The starting design was a 70-residue helical minibinder set against a response regulator transcription factor from the Terrabacteria group. All structures and binding outcomes described here were computed, and none was measured.

Target sequence: MCAIAASRVLVVEDDGTVRGFLGRALESGGYVPVPVRTGEEALQVLHAQRGIAAALIDGLLPDMHGVRLADAILDSPKGQSVAICFVSGAVHDPKAGAGGVSALGKPVRVAELLTAVDALVQWRRGGGSPPDQRRAALRHLEQEFLVGP

Starting design: MSAKEKLKALLKKYSEKYYNMAEDILKDAAEEGDEDSVFYTVFYYYMQNVIDSLTEEDRKLYEELIEELQ

Predicted starting complex, target first:
């Protein structure tokens, strides 16, 4: 077991069953899930809490597109160090992105989720990436979500 | 055995760990009165973790069960 406090992972998913699945999968890998239903709730948690290492973001949320939430996270002072992983039905293959931005397809496998989150935590521990690189990676992945609401 | 019980048995055959995790989610949903909508989603998700390990016979069974339960 790592001697460092367990990494906290924001889980932004409006379907309670999928949110529960993601949370239990994260716990099985030693992470602490922080579950929310909406993009606005996610930003409130990011503002109020310390130690959010990563965010799993559904592609479409009740209040906004997941990419818009990712933009807002990158715009926030705390969000520059927060890894981003989309979890969306629009993604067919896992995307190992640059700049701490990646994507997984639904339904997601437990091992694939943990592999992706482990990699993102390592990216963060390695000092992260320049903001322009993170934004470029986000724009690239945005093309994978060009399916309308 | 119902389609639900057959799917539970199939997941348990290939992963007791994932079966137990799925059952825990179902227990929470049963207390909320949303068990049927939760059952399909949770077992569909966990079955993906074992789908590549299924024998040809069990793969056909799985596909029939999913079609029935959708």

With its second and third helices, the binder covered a helical stretch of the target from Thr17 to Arg24 and a neighbouring segment from Pro107 to Val110. Binder Ile25, Tyr45 and Tyr46 gathered around the target's Phe21. On either side, binder Asp24 and Asp28 formed salt bridges with target Arg24, and binder Asp52 with target Arg109, while binder Gln48 and Asn49 hydrogen-bonded to the target's backbone. Each variant carried one binder substitution and was compared with the best design so far, initially the starting design.

The first substitution, p.Tyr18His, replaced a tyrosine in the second helix that rested on target Val110. The variant ranked lower. Histidine still reached Val110, but the salt bridge from binder Asp24 to target Arg24 disappeared, as did the contact of binder Val38 with target Thr17. A smaller, more polar ring may have been a poorer partner for valine and allowed the binder to shift.

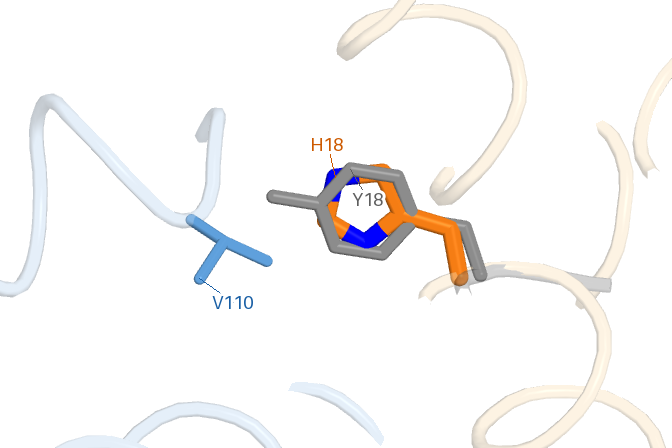
The p.Tyr18His substitution beside target Val110, with the old side chain in gray, the new one in orange and target residues in blue, as in all close-ups. Only one of the repeated predictions is pictured each time, with dashes for its possible hydrogen bonds; only those that persist from model to model count as bonds in the text.

In the third helix, p.Asp52Gln exchanged the aspartate paired with target Arg109 for a neutral amide. This variant was far less likely to bind, by the model. It could not be placed on the target with confidence, so its contacts could not be read. Glutamine can form hydrogen bonds but has no negative charge, which suggested that the ion pair helped anchor this end of the helix.

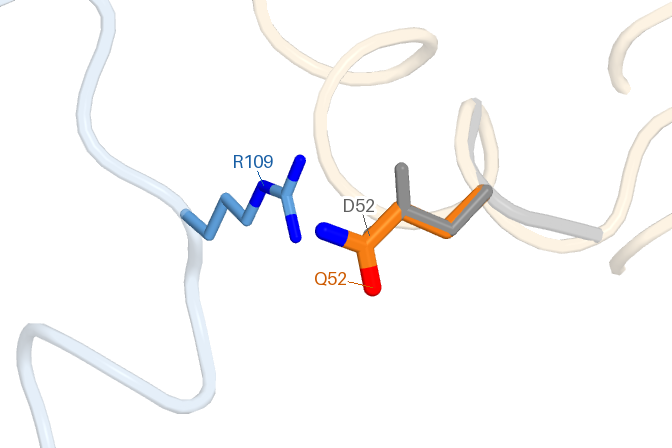
The p.Asp52Gln substitution near target Arg109, with the variant superimposed on the earlier design's pose.

The substitution p.Tyr46Ala removed a third-helix aromatic ring that lay against target Phe21. Predicted affinity rose, and the variant became the best design so far. Alanine only grazed Phe21, but binder Met21 now packed against that ring and binder Val42 met target Thr17. Binder Val38 left Thr17, and binder Asn49 no longer leaned on target Arg109. The bulky, rigid tyrosine may have kept its neighbours from settling onto the target.

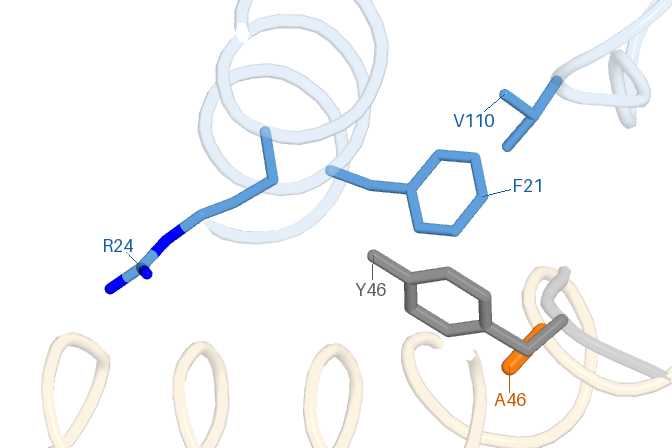
The p.Tyr46Ala substitution with target Phe21, Arg24 and Val110.

On this new background, p.Met21Leu altered the second-helix methionine that touched target Phe21 and Arg24. The variant underperformed in silico. Leucine kept both partners, so the contacts did not explain the decline. Possibly the flexible, unbranched methionine fitted the space more closely.

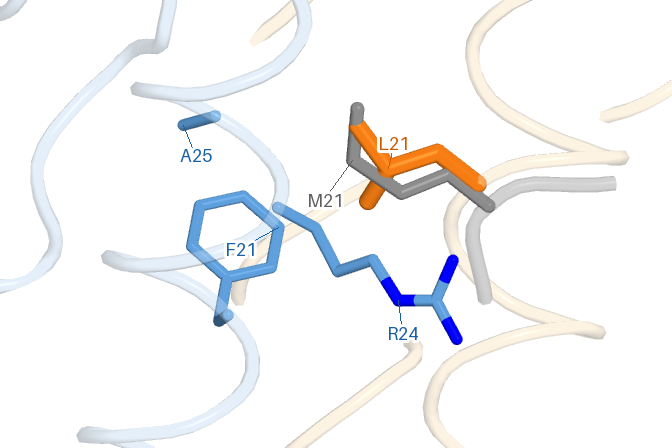
The p.Met21Leu substitution with target Phe21, Arg24 and Ala25.

Binder Glu32, in the loop after the second helix, lay against target Gly16 in the best design so far, and p.Glu32Gln neutralized it. The change was predicted to destabilize the complex. Glutamine made no lasting contact with the target, and binder Ile25 came away from target Gly20, although binder Val38 regained Thr17. Because glutamate and glutamine have nearly the same shape, the charge was probably what held this loop near the target.

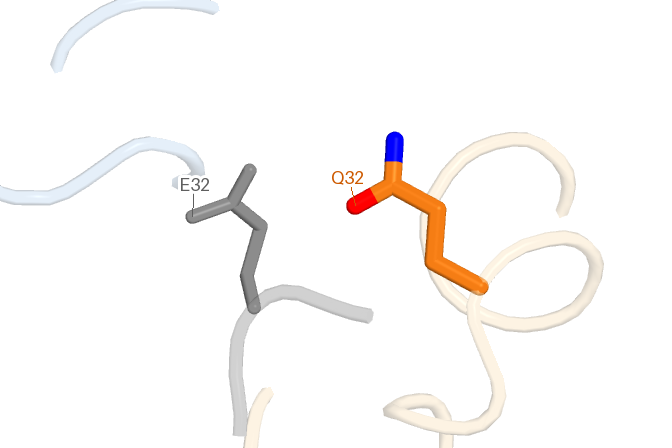
The p.Glu32Gln substitution, with the old binder superimposed on the new pose and no target residue near enough to draw.

With p.Asp52Trp, a large aromatic side chain took the place of the salt-bridge partner of target Arg109. Predicted affinity fell sharply. Tryptophan scarcely reached the arginine, and binder Gln48, though now packed against Arg109, lost its hydrogen bond to that residue's backbone. Aromatic rings can stack on arginine, but here the ring apparently offered nothing to replace the ion pair.

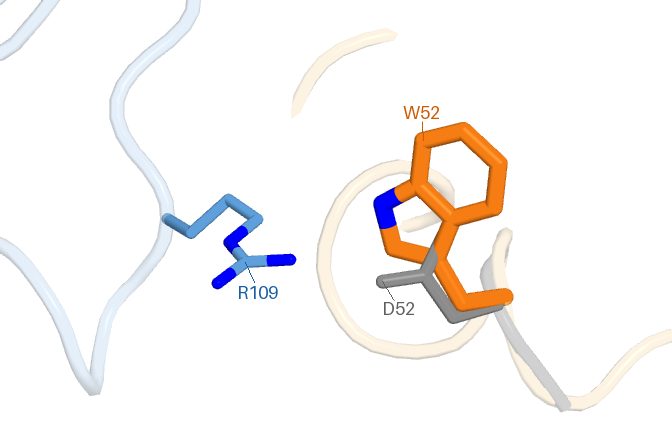
The p.Asp52Trp substitution beside target Arg109.

The substitution p.Ile25Val trimmed one carbon from a second-helix residue seated on target Gly20, Phe21 and Arg24. This variant outperformed the best design so far in silico and replaced it, so later variants carried both Val25 and Ala46. Valine retained the same partners, while binder Met21 gained target Ala25 and binder Ala29 gained target Thr17. Since glycine has no side chain, a shorter residue opposite Gly20 plausibly let the two helices draw closer.

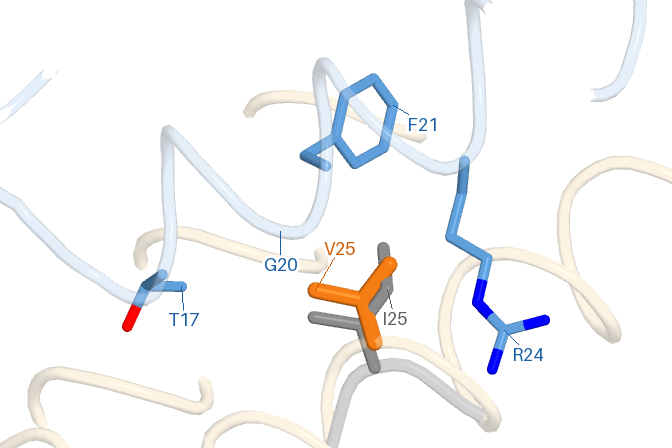
The p.Ile25Val substitution with target Thr17, Gly20, Phe21 and Arg24.

In the third helix, p.Ile51Leu moved the branch point of a side chain that only brushed target Arg109. The ranking was essentially unchanged, and isoleucine was kept. Leucine made the same glancing contact, which suggested that this position was too peripheral for the difference in shape to matter.

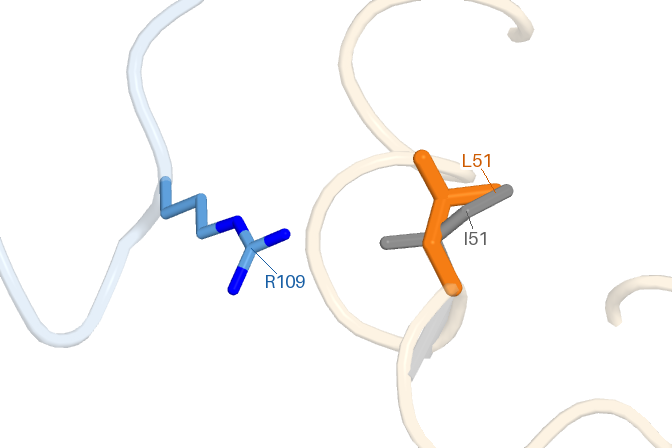
The p.Ile51Leu substitution near target Arg109.

The substitution p.Arg59Lys changed a fourth-helix residue that had no consistent contact with the target. Predicted affinity held about level, and arginine stayed. Lysine likewise remained clear of the target, and keeping the same charge away from the interface presumably disturbed little.

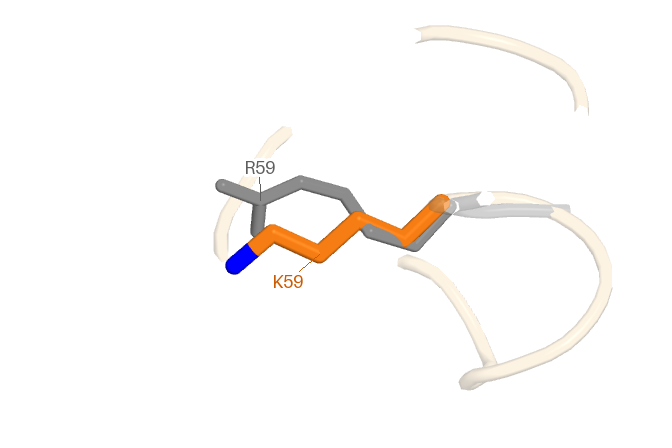
The p.Arg59Lys substitution, with no target residue near enough to draw.

By this stage binder Ala46 sat against target Phe21, and p.Ala46Ser added a hydroxyl to it. The variant was about as likely to bind, by the model, and was not carried forward. Serine touched Phe21 only lightly, while binder Met21 picked up target Val110. Close packing from position 46 itself therefore seemed dispensable.

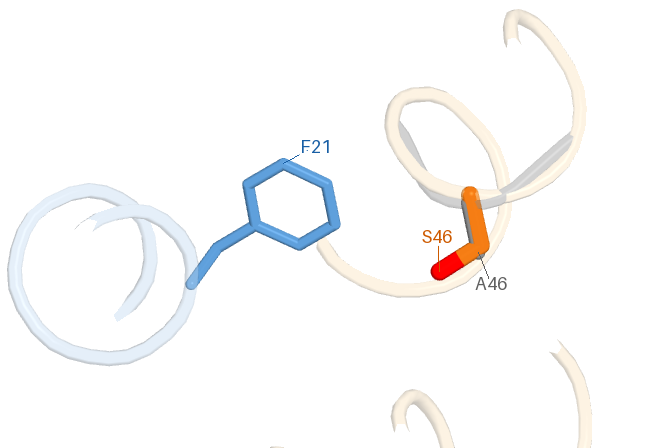
The p.Ala46Ser substitution beside target Phe21.

In the best design so far, binder Glu32 both touched target Gly16 and formed a salt bridge with target Arg19, and p.Glu32Ala cut it back to a methyl group. This variant ranked lower. Alanine had no stable hold on the target, and nearby binder Ala29 lost Thr17. Together with the glutamine result, this pointed to the carboxylate as a tether for the loop and the adjoining helix end.

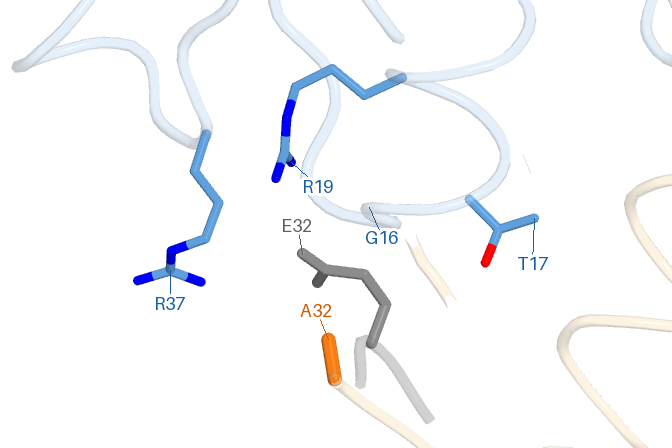
The p.Glu32Ala substitution with target Gly16, Thr17, Arg19 and Arg37.

The substitution p.Tyr45Glu put an acid in place of the third-helix tyrosine that spanned target Val18, Phe21 and Pro107. It was predicted to destabilize the complex severely. Glutamate still met Phe21 and Pro107 but no longer reached Val18. The likely cost was both the loss of a broad ring over a nonpolar patch and the burial of a charge that would favor water.

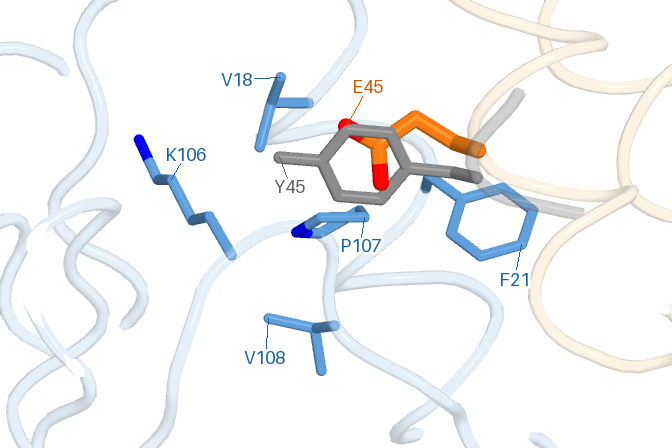
The p.Tyr45Glu substitution with target Val18, Phe21, Lys106, Pro107 and Val108.

Binder Asp24, in the second helix, packed against target Arg24 and formed a salt bridge with it, and p.Asp24Gln removed its charge. The variant performed about equally in silico, so aspartate was retained. Glutamine preserved the packing without the salt bridge. Binder Asp28 also paired with this arginine, which may have made the charge at position 24 redundant.

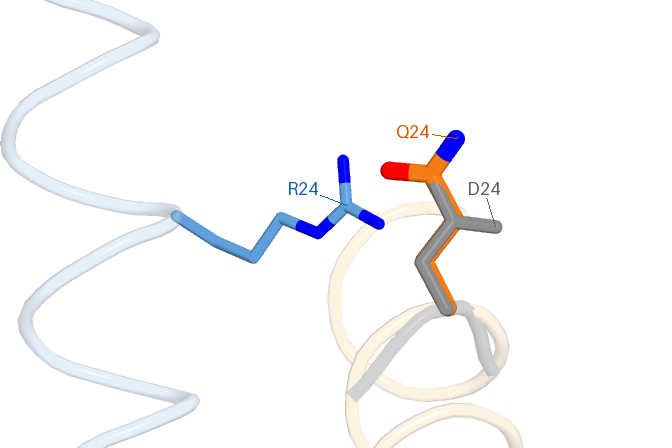
The p.Asp24Gln substitution beside target Arg24.

The substitution p.Asp52Lys reversed the charge of the residue paired with target Arg109. Predicted affinity fell. Lysine packed against the arginine, bringing like charges together. Loss of the salt bridge was the probable common cost of all the replacements at position 52, but the contacts did not establish why lysine fared less badly than neutral glutamine or tryptophan.

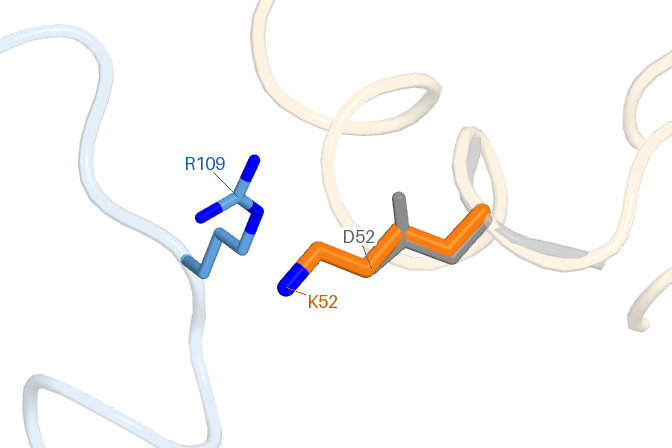
The p.Asp52Lys substitution beside target Arg109.

Binder Asn49, in the third helix, lay against target Val110 and hydrogen-bonded to its backbone, and p.Asn49Arg replaced it with a long, cationic side chain. The variant ranked far lower. No reliable binding arrangement emerged. A backbone hydrogen bond demands a particular reach and orientation, and arginine was probably too large to fit where the short amide had been.

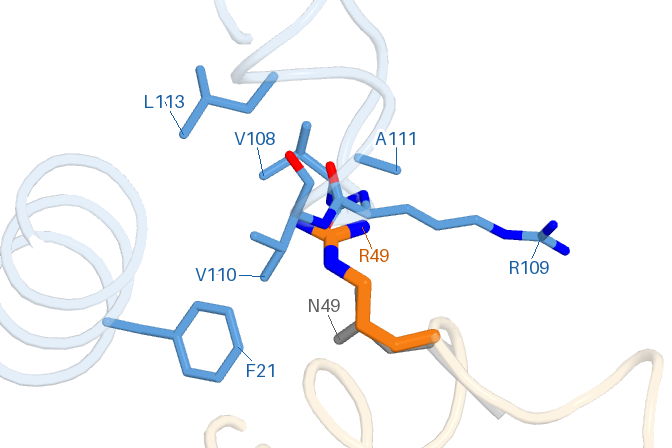
The p.Asn49Arg substitution, with the variant superimposed on the earlier design's pose, among target Phe21, Val108, Arg109, Val110, Ala111 and Leu113.

The substitution p.Ala46Met lengthened the small residue resting on target Phe21. The predicted stability of the complex hardly moved, and alanine was kept. Methionine packed on Phe21, but binder Met21 lost both that ring and target Ala25, so one methionine apparently displaced the other. With alanine, serine and methionine all comparable, the earlier drawback of tyrosine seemed to lie in its broad, rigid ring.

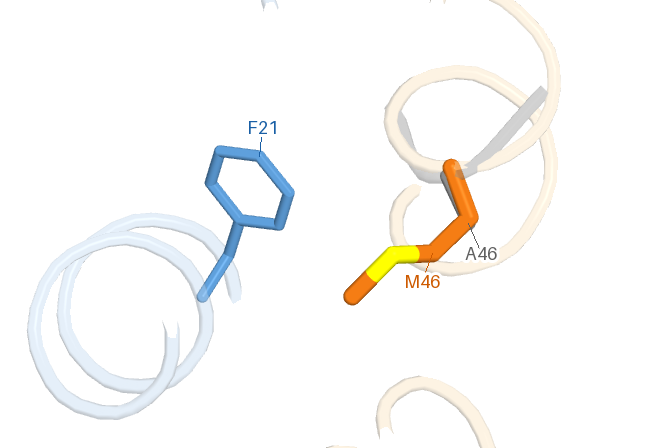
The p.Ala46Met substitution beside target Phe21.

With p.Asn49Tyr, an aromatic ring replaced the amide that touched target Val110 and bonded to its backbone. The variant was much less likely to bind, by the model. As with arginine, its position on the target was too uncertain to assign contacts. Both a charged and a neutral large residue had now fared poorly here, consistent with a need for a compact hydrogen-bonding group.

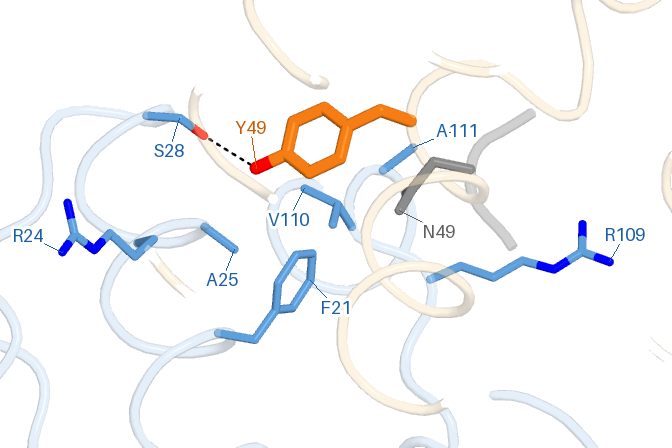
The p.Asn49Tyr substitution with target Phe21, Arg24, Ala25, Ser28, Arg109, Val110 and Ala111.

The best design overall combined p.Tyr46Ala and p.Ile25Val. It ranked far higher than the starting design, and its interface was predicted with confidence.

Final design: MSAKEKLKALLKKYSEKYYNMAEDVLKDAAEEGDEDSVFYTVFYYAMQNVIDSLTEEDRKLYEELIEELQ

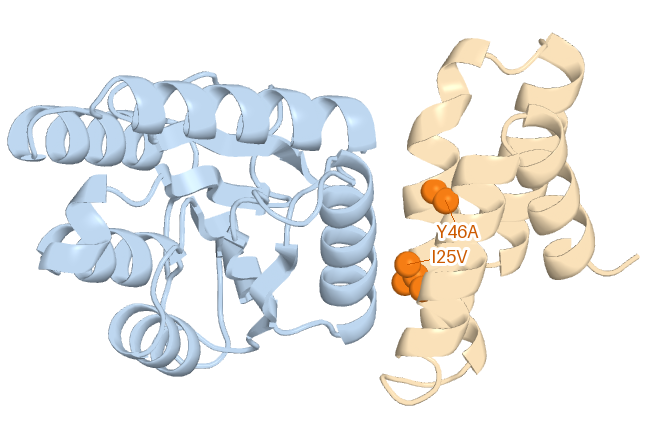
The final complex, with the target in pale blue, the binder in pale orange and the side chains that differ from the start as orange spheres.

Taken together, the predictions favored a binder that fitted closely around the target's Phe21 and was held by polar contacts at the edges. The nonpolar surface was best served by binder Tyr45 across target Val18, Phe21 and Pro107, flexible Met21 beside the phenylalanine, compact Val25 opposite target Gly20, and Tyr18 on target Val110. Binder position 46 accepted a small or flexible side chain. The main polar anchors were the short amide of binder Asn49 on the backbone of target Val110, an acid at position 52 facing target Arg109, and an acid at position 32 facing target Arg19. The charge of binder Asp24 appeared optional, and positions 51 and 59 tolerated conservative changes. Binder Asp28, Thr41, Tyr44 and Gln48 also made contacts but were never varied. The predictions argued most strongly against an acid at position 45, a large residue at 49 and loss of the acid at 52, and more moderately against a neutral residue at 32 or a tyrosine ring at 46.